Antibody recognition of an acidic, greasy patch on an archaeal TusB/DsrH family protein

The target is a sulfur relay protein of the TusB/DsrH family from Archaea, and the patch considered here makes two demands at once. One helix presents several glutamates, which call for positive charge. Close by lie leucines, a methionine, a tyrosine and a valine, which call for greasy side chains that fit closely. Around them run loops rich in proline and glycine, where much of what a binder can reach is backbone. An antibody has to satisfy the charge without spoiling the greasy contacts. Every structure and every verdict on binding below was computed, and nothing was measured at the bench.

Target sequence: MANRDIFLLTKPPQSERAELCLRLMEHGDDPVLYLAGDGVYNLLDEALMEKWPGKVMACKEDLDARGVQAGEGVRVPEDFYQLLVEEMVAEGSRIYSF

Starting antibody, heavy and light variable domains: VH: EVQLQQSGAELVRPGALVKLSCKASGFTFKRSGLHWVKQRPEQGLEWIGRIALRFGVIIYDPKFQGKASITADTSSNTAYLQLSSLTSEDTAVYYCARDLGKSGNYAMAYWGQGTSVTVSS VL: DIQMTQSPASLSVSVGETVTITCRASENIGTYLAWYQQKQGKSPQLLVYAASNLADGVPSRFSGSGSGTQYSLKINSLQSEDFGNYYCQHTLLGTAWTFGGGTKLEIK

Folding the sequences together gives this model.
């Protein structure tokens, strides 16, 4: 049975919580990152996209509010929070919030 | 040596559109971004926005949303700034600049020579 | 949005003097601050990054200091080539990279 590590990041880059989140992802099982709030600014750090292409979700409303346009390899689903809740209740998932 | 070569001066009419270019040559960092900066005559520097050259992530100063559009063509190592619905307020020198990426705290270390845009009626 | 307040707006000084220019951020920006020099008719040039690190080729008479919300650029023993405009800029991701209003350094 494979575990799946779900990371919710709401803090901007260059913060202690964001740095901790990214470090924990390096040791996670099948990590997936959900960016909301100020967390969407983490897309400005290219290292994130280099390391986890296809593993990053961003909230559309939070991107628009901050003048950020997501680039290649980021999913921007209309059902962002529904997907997150489904991840939170799924068997075998571990949830980390930052 | 990193060099940023910007396109030539523009003299345009109000309401027109202009597209400025900035071509990079020499060594470049993969994780750097390209910025556009406006300087009106006898005024300070105004940051317009940044594009991450590898993945295309863009952020604008809210003041320039709807006025400025930043794009890049990685095959030619060229970034573009498009300014629309030009007015006398857009008369300025426009600089492109490359930052040092995360390791240099995103400071803008490499600057183009600037492009003068004059909007005259 | 982070406002950068730079002072003084202008200085008139003589060659050989020591000058301090200050920059205050409206929010804590840590060490994410850069200083730029712009000589008449030229592009800006990076002087200092990360609040205190000199950029390559910058003379040691320049030094940057500060953290949190208060920052200074110090120029010891001014040379004739140091006259021009100086700008601070925060480089904190998560908002627009705003510049300070600038300081014009003129020969007395």
């Amino acid at each position: 049975m494979a575990n799946r590590d779900i990371f919710l990041l709401t803090k901007p880059p260059q913060s202690e919580r964001a740095e901790l989140c990214l470090r924990l992802m390096e040791h996670g099982d099948d990590p997936v990152l959900y960016l909301a709030g100020d967390g969407v600014y983490n897309l400005l750090d290219e290292a994130l996209m280099e390391k986890w292409p296809g593993k990053v979700m961003a909230c559309k409303e939070d991107l628009d509010a901050r003048g950020v346009q997501a680039g290649e390899g980021v999913r921007v689903p209309e059902d962002f929070y529904q997907l997150l809740v489904e991840e939170m209740v799924a068997e075998g998932s571990r949830i980390y919030s930052f | 040596e990193v060099q940023l070569q910007q396109s030539g001066a523009e003299l345009v009419r109000p309401g027109a559109l202009v597209k400025l270019s900035c071509k990079a040559s020499g060594f470049t960092f993969k994780r750097s971004g390209l910025h556009w900066v406006k300087q009106r005559p006898e005024q300070g520097l105004e940051w317009i926005g940044r594009i991450a050259l590898r993945f295309g992530v863009i952020i604008y100063d809210p003041k320039f949303q709807g006025k400025a559009s930043i794009t890049a063509d990685t095959s030619s190592n060229t970034a573009y700034l498009q300014l629309s619905s030009l007015t006398s307020e857009d008369t300025a020198v426009y600089y492109c600049a490359r930052d040092l990426g995360k390791s240099g705290n995103y400071a803008m270390a490499y600057w183009g020579q600037g492009t003068s845009v004059t909007v005259s009626s | 949005d982070i406002q950068m307040t730079q002072s003084p707006a202008s200085l008139s000084v003589s060659v050989g003097e020591t000058v301090t220019i200050t920059c205050r951020a409206s929010e804590n920006i840590g060490t994410y601050l850069a200083w730029y020099q712009q000589k008449q008719g030229k592009s800006p040039q990076l002087l200092v990054y990360a609040a205190s690190n000199l950029a390559d080729g910058v003379p040691s008479r320049f030094s940057g200091s500060g953290s949190g919300t208060q920052y200074s650029l110090k120029i010891n023993s001014l040379q004739s080539e140091d006259f021009g405009n100086y700008y601070c800029q925060h480089t904190l991701l998560g908002t627009a990279w705003t510049f300070g209003g600038g300081t014009k350094l003129e020969i007395k």

Residues are numbered sequentially along each chain, not by an antibody scheme. In the starting model, heavy Arg31, Arg50 and Arg54 formed salt bridges with target Glu50, Glu46 and Glu50 respectively, and heavy Lys102 paired with Asp45. Heavy Phe55 lay against Glu46, Met49 and Glu50, while Val57 and Ile59 covered Leu43 and the Tyr41, Leu44 and Val68 cluster. Light Tyr32, Leu92 and Leu93 met the loop around Gln14.

Where the light-chain mutation Tyr32Ser was made, in CDR-L1, the antibody's predicted affinity was preserved, and the current lead stayed as it was. Tyr32 had rested on target Gln14, and the much smaller serine made no lasting contact. The model also lost the Lys102 salt bridge to Asp45 and the light Leu93 contacts with Gln14, gaining only Leu93 packing on Asp45. Those losses would suggest a weaker mutant, so the contacts do not explain the level result.

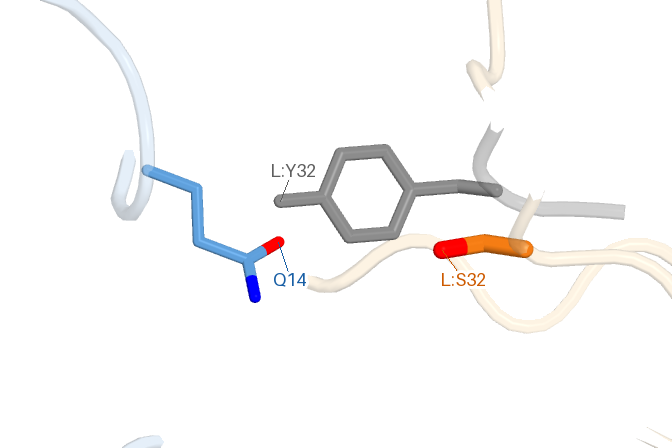
Light Tyr32Ser beside target Gln14, with the old side chain in gray, the new one in orange and the target in blue. Throughout, dashed lines are the polar contacts of just the one model drawn; the discussion ignores those that don't recur across predictions.

The heavy-chain mutations Arg50Ser, Arg54Gly and Tyr106Arg, within the binding region, strongly disfavored binding in the prediction, and the lead was kept. Arg50 and Arg54, both in CDR-H2, had paired with target Glu46 and Glu50, while Tyr106 in CDR-H3 had only grazed Gln14, Leu44 and Asp45. The mutant's interface could not be modelled reliably. Removing two positive charges from an acidic surface is a likely contributor, but the three changes were not separated.

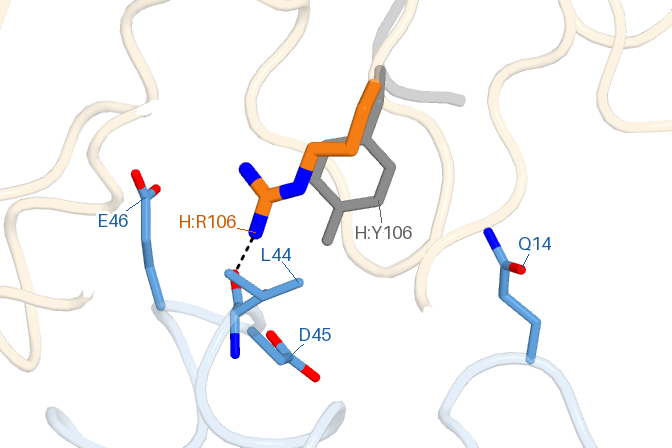
Heavy Tyr106Arg, with target Gln14, Leu44, Asp45 and Glu46 drawn.

In the mutant carrying heavy Ser32Tyr, heavy Val57Ser and light Leu93Arg, the antibody's modelled hold on the target was far weaker, and it was set aside. Ser32 in CDR-H1 had come only marginally near Glu46. Val57 in CDR-H2 had covered Leu43, and light Leu93 in CDR-L3 had packed on Pro13, Gln14 and Leu44, with a backbone hydrogen bond to Gln14. No dependable new contacts could be read. Two greasy side chains became polar or charged, which may have hurt, but blame cannot be assigned within the trio.

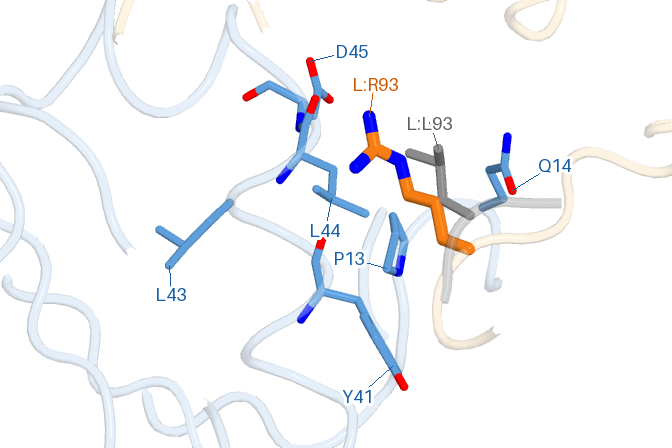
Light Leu93Arg laid onto the earlier design's pose, with target Pro13, Gln14, Tyr41, Leu43, Leu44 and Asp45 drawn.

The predicted effect of heavy Val57Glu on binding was strongly negative, and the lead did not change. This was a single mutation, so the result belongs to position 57 alone. Valine had packed on target Leu43. Glutamate is longer and negatively charged, a poor replacement beside a leucine on a surface already rich in acids. That is an inference from chemistry, since the mutant gave no trustworthy arrangement to inspect.

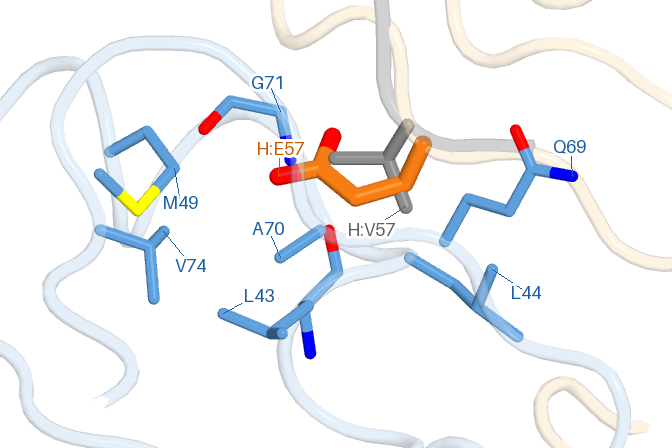
Heavy Val57Glu laid onto the earlier design's pose, with target Leu43, Leu44, Met49, Gln69, Ala70, Gly71 and Val74 drawn.

Introducing heavy Phe55Asp, heavy Gly56Asp and light Tyr32Ala together gave a large predicted decline in binding, so the mutant was dropped. Phe55 had packed on Glu46, Met49 and Glu50 and shared a backbone-to-backbone hydrogen bond with Glu72. Gly56, next to it in CDR-H2, had only skimmed Gln69 and Gly71, and light Tyr32 had rested on Gln14. The new contacts could not be placed with confidence. Two added negative charges near target glutamates probably repel them, though the share due to each mutation is unknown.

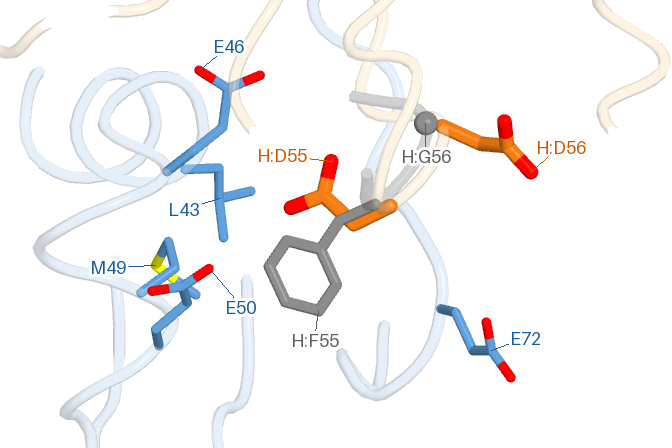
Heavy Phe55Asp and Gly56Asp, with target Leu43, Glu46, Met49, Glu50 and Glu72 drawn.

With light Trp97Val in place, predicted binding to the target was about the same as for the current lead, which was retained. Position 97, in CDR-L3, made no lasting contact with the target either as tryptophan or as valine. Neighboring Leu93 did lose its packing on Pro13 and Gln14 and its backbone hydrogen bond to Gln14. The absence of direct contact at 97 fits the neutral result, though the losses at Leu93 leave it only partly explained.

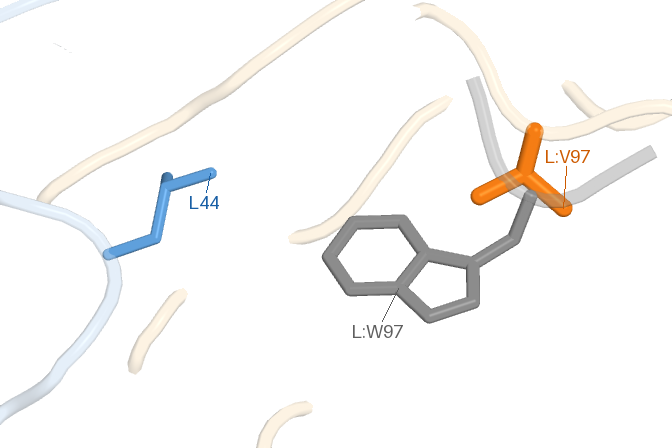
Light Trp97Val, with target Leu44 drawn.

Where heavy Phe55Pro was made, the antibody's predicted affinity fell sharply, and the lead stood. Phe55 had offered an aromatic face to Glu46, Met49 and Glu50, as well as its backbone hydrogen bond with Glu72. Proline lacks the aromatic ring and has a restricted backbone, so it may have disturbed both kinds of contact. The mutant's own interface was too uncertain to confirm this.

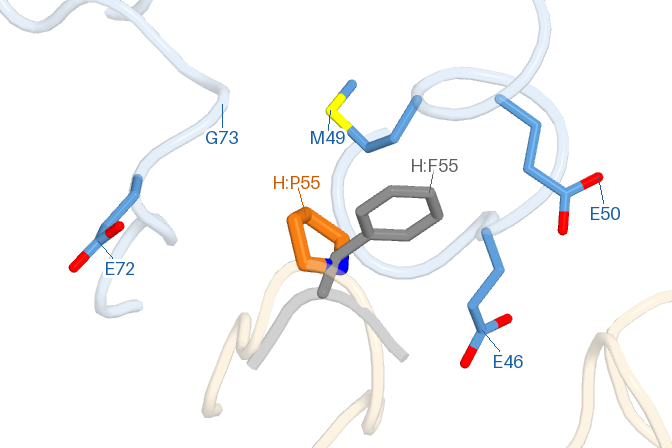
Heavy Phe55Pro, with target Glu46, Met49, Glu50, Glu72 and Gly73 drawn.

Heavy Leu53Val, within CDR-H2, had a neutral influence on predicted binding, and the lead was not replaced. Leu53 had come only slightly within reach of target Glu46, and the shorter valine made no steady contact at all. With so little contact to lose, a level outcome is unsurprising.

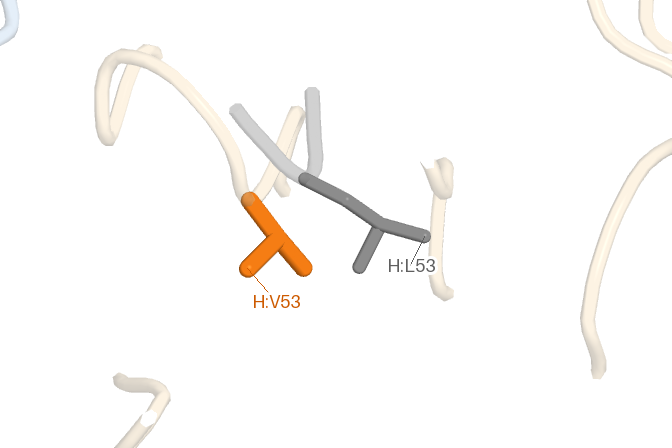
Heavy Leu53Val, with no target residue close enough to be drawn.

In the heavy Val57Ala mutant, the antibody's modelled hold on the target was stronger, and this mutant became the current lead. Alanine still packed on Leu43. Elsewhere, backbone hydrogen bonds appeared from heavy Leu53 to Glu46, and from heavy Gly104 and light Thr91 to Gln14. In exchange, Ile59 lost its packing on Tyr41 and Val68, and Tyr60 its backbone hydrogen bond with Gly67. Perhaps the smaller side chain let the antibody settle closer around Leu43 while keeping a greasy contact there.

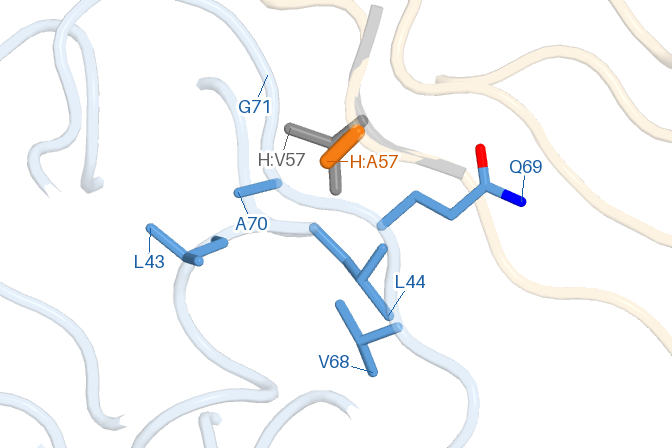
Heavy Val57Ala, with target Leu43, Leu44, Val68, Gln69, Ala70 and Gly71 drawn.

The predicted effect of heavy Lys30His, Phe55Ile and Tyr106Pro on binding, made together on the new lead, was strongly negative, and the lead was kept. Ile55 held on to Met49 and the backbone bond with Glu72, and even packed on Glu46. Lys30 and Tyr106 had been peripheral, and their replacements were no closer. Ile59 and Tyr60 regained their earlier contacts, but Ala57 came away from Leu43, and the backbone bonds from Gly104 and Thr91 to Gln14 disappeared. Those losses may matter, yet they do not clearly account for so large a drop, nor show which mutation caused it.

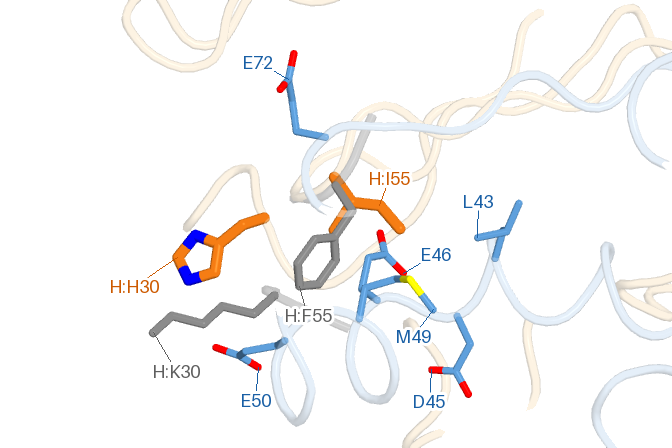
Heavy Lys30His and Phe55Ile, with target Leu43, Asp45, Glu46, Met49, Glu50 and Glu72 drawn.

Introducing heavy Gly104Arg, light Leu93Phe and light Gly94Ala gave a predicted improvement in binding, and the triple mutant became the current lead. Gly104, in CDR-H3, had made a backbone hydrogen bond to Gln14; Arg104 instead formed a salt bridge with target Glu19. Phe93 packed on Pro13, Gln14 and Leu44, and kept its backbone bond to Gln14. Ala94 packed on Pro12 and made a backbone hydrogen bond to Tyr41, where glycine had only brushed past. Ile59 and Tyr60 also recovered their contacts with Tyr41, Val68 and Gly67. Added charge pairing and greasy surface are a reasonable explanation, but the three mutations came as a set.

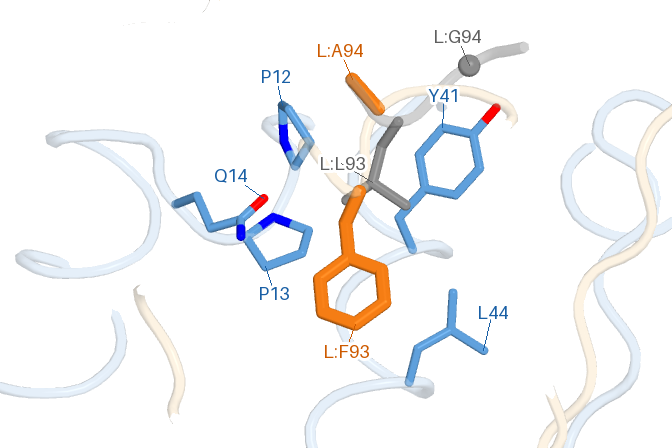
Light Leu93Phe and Gly94Ala, with target Pro12, Pro13, Gln14, Tyr41 and Leu44 drawn.

With heavy Ser32Asn, Ile59Glu and Tyr106Ile in place, predicted binding was far weaker than for the current lead, which was retained. Ile59, in CDR-H2, had packed on Tyr41, Leu44 and Val68, while Glu59 kept only Leu44. Asn32 and Ile106 made no more than glancing contacts. Arg54 gave up its salt bridge with Glu50 for side-chain hydrogen bonds to the backbone of Met49 and Glu50. A charged side chain in a greasy cluster is a plausible cause, but the mutations were not tested apart.

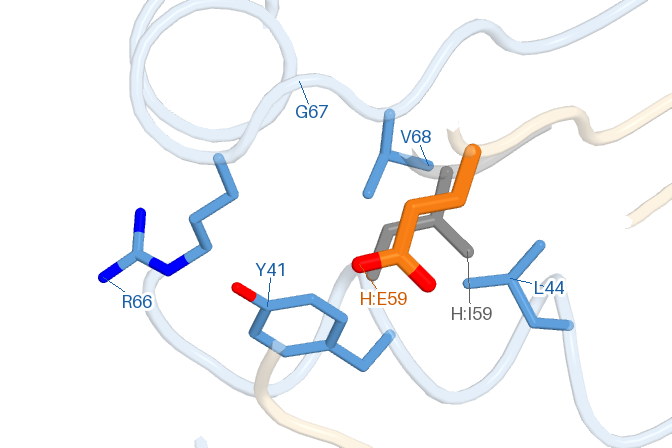
Heavy Ile59Glu, with target Tyr41, Leu44, Arg66, Gly67 and Val68 drawn.

Where heavy Lys30Thr was made, in CDR-H1, the antibody's predicted affinity was preserved, and the lead stayed in place. Both lysine and threonine came only marginally near target Glu46. Lysine's positive charge formed no salt bridge there, which probably explains why losing it had little predicted effect.

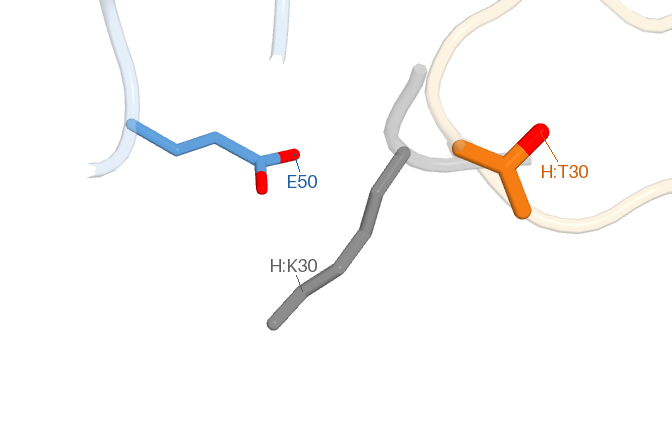
Heavy Lys30Thr, with target Glu50 drawn.

Heavy Phe55Tyr, light Tyr32Phe and light Leu92Ile, all within the binding region, together disfavored binding in the prediction, and the lead was kept. Tyr55 retained the contacts of phenylalanine and added packing on Glu46, and Phe32 still rested on Gln14. Ile92, in CDR-L3, lost most of leucine's contact with Gln14. That is the one visible loss, and it may have contributed, but the contacts do not settle which mutation was responsible.

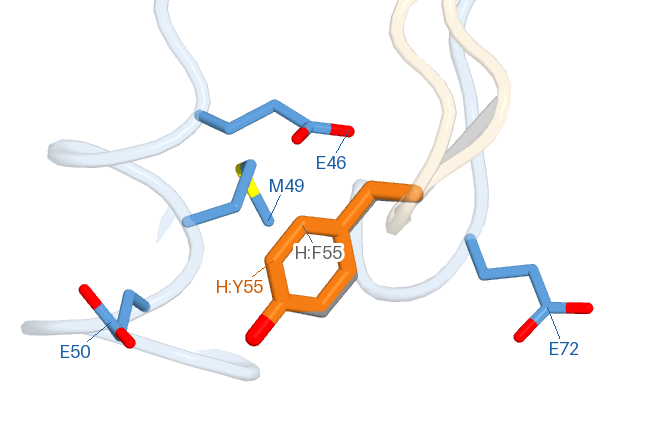
Heavy Phe55Tyr, with target Glu46, Met49, Glu50 and Glu72 drawn.

In the mutant with heavy Gly56Asp, Ile59Val and Tyr106Arg, the antibody's modelled hold on the target was far weaker, and the lead was unchanged. Val59 kept Leu44 but lost Tyr41 and Val68, as expected of a shorter side chain. Asp56 stayed peripheral. Arg106 gained salt bridges with Asp45 and Glu46, yet Arg54 lost its salt bridge with Glu50, and Phe55 its backbone bond with Glu72. New charge pairs evidently did not offset the rest in the prediction, though the harm cannot be pinned on one mutation.

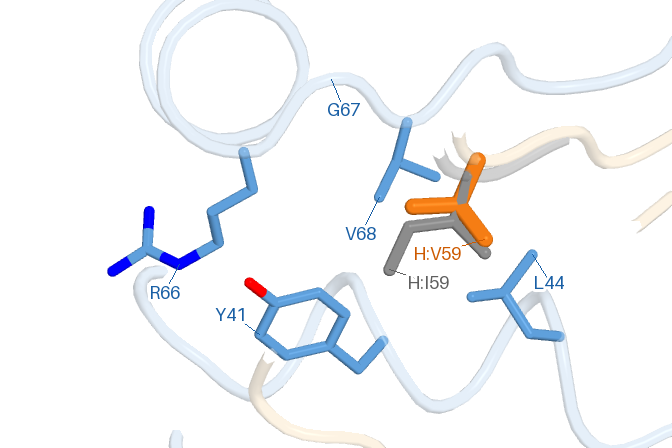
Heavy Ile59Val, with target Tyr41, Leu44, Arg66, Gly67 and Val68 drawn.

The predicted effect of heavy Phe55Lys on binding was negative, and the lead was retained. Lys55 preserved the backbone hydrogen bonds to Glu46 and with Glu72, but lost the packing on Met49 and Glu50. Despite the acidic surroundings, its positive charge formed no salt bridge. The lost aromatic packing is the likeliest reason for the decline.

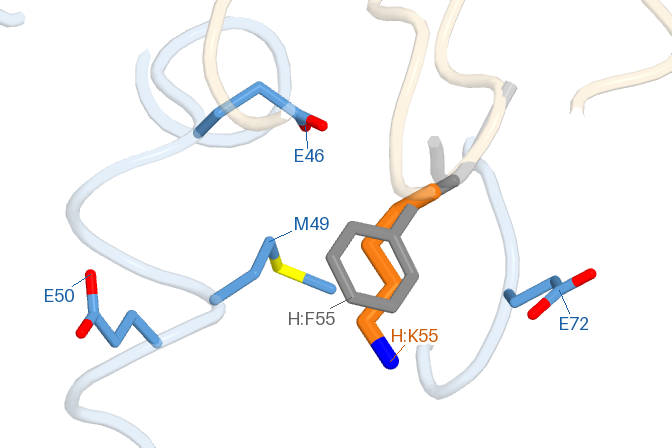
Heavy Phe55Lys, with target Glu46, Met49, Glu50 and Glu72 drawn.

Introducing heavy Ala57Leu gave a large predicted decline in binding, and the mutant was not carried forward. Ala57 had packed on Leu43 and Leu44. Leucine is just as greasy but considerably bulkier, so crowding is the natural inference, although no reliable interface could be modelled to show it.

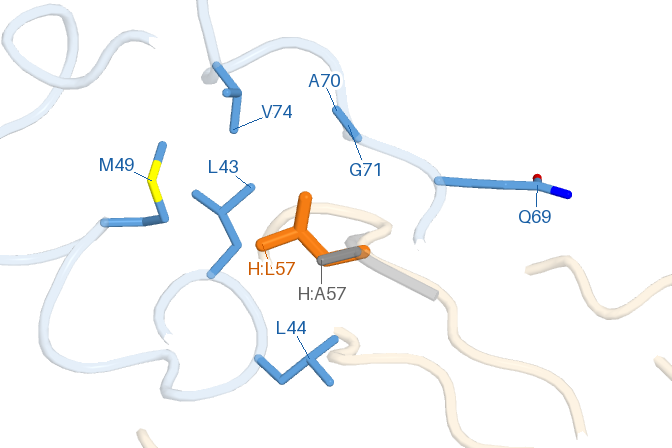
Heavy Ala57Leu, with target Leu43, Leu44, Met49, Gln69, Ala70, Gly71 and Val74 drawn.

The best design overall was therefore the one carrying heavy Val57Ala and Gly104Arg with light Leu93Phe and Gly94Ala. It was predicted to bind far better than the starting antibody, with moderate confidence in its modelled interface.

Final antibody, heavy and light variable domains: VH: EVQLQQSGAELVRPGALVKLSCKASGFTFKRSGLHWVKQRPEQGLEWIGRIALRFGAIIYDPKFQGKASITADTSSNTAYLQLSSLTSEDTAVYYCARDLGKSRNYAMAYWGQGTSVTVSS VL: DIQMTQSPASLSVSVGETVTITCRASENIGTYLAWYQQKQGKSPQLLVYAASNLADGVPSRFSGSGSGTQYSLKINSLQSEDFGNYYCQHTLFATAWTFGGGTKLEIK

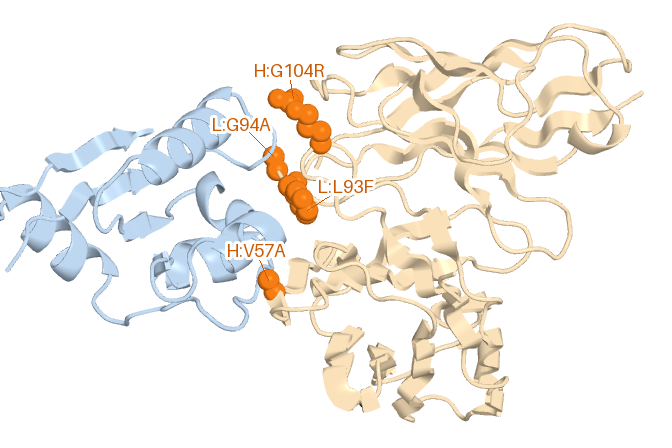
The whole final complex, with the target in pale blue, the antibody in pale orange and the side chains that differ from the start as orange spheres.

What this target wants, so far as the predictions favor anything, is a small greasy residue at heavy 57, where alanine surpassed valine while glutamate and leucine each failed badly on their own. Heavy 55 favors phenylalanine: lysine was worse and proline much worse, while aspartate, isoleucine and tyrosine appeared only in losing groups. At heavy 59, isoleucine covers Tyr41, Leu44 and Val68, and both valine and glutamate gave up part of that cover, again in losing groups. Arginines at heavy 31, 50 and 54 answer the acidic helix or its backbone; position 31 was never varied, and 50 and 54 were changed only together. Arginine at heavy 104, phenylalanine at light 93 and alanine at light 94 are favored as a set, their separate worth unknown. Heavy 30 and 53 and light 32 and 97 each tolerated a single substitution. The clearest things to avoid are bulk or negative charge at heavy 57 and the loss of the aromatic ring at heavy 55. Extra positive charge is not a dependable remedy, since it helps only where it finds an acidic partner without costing the greasy contacts nearby.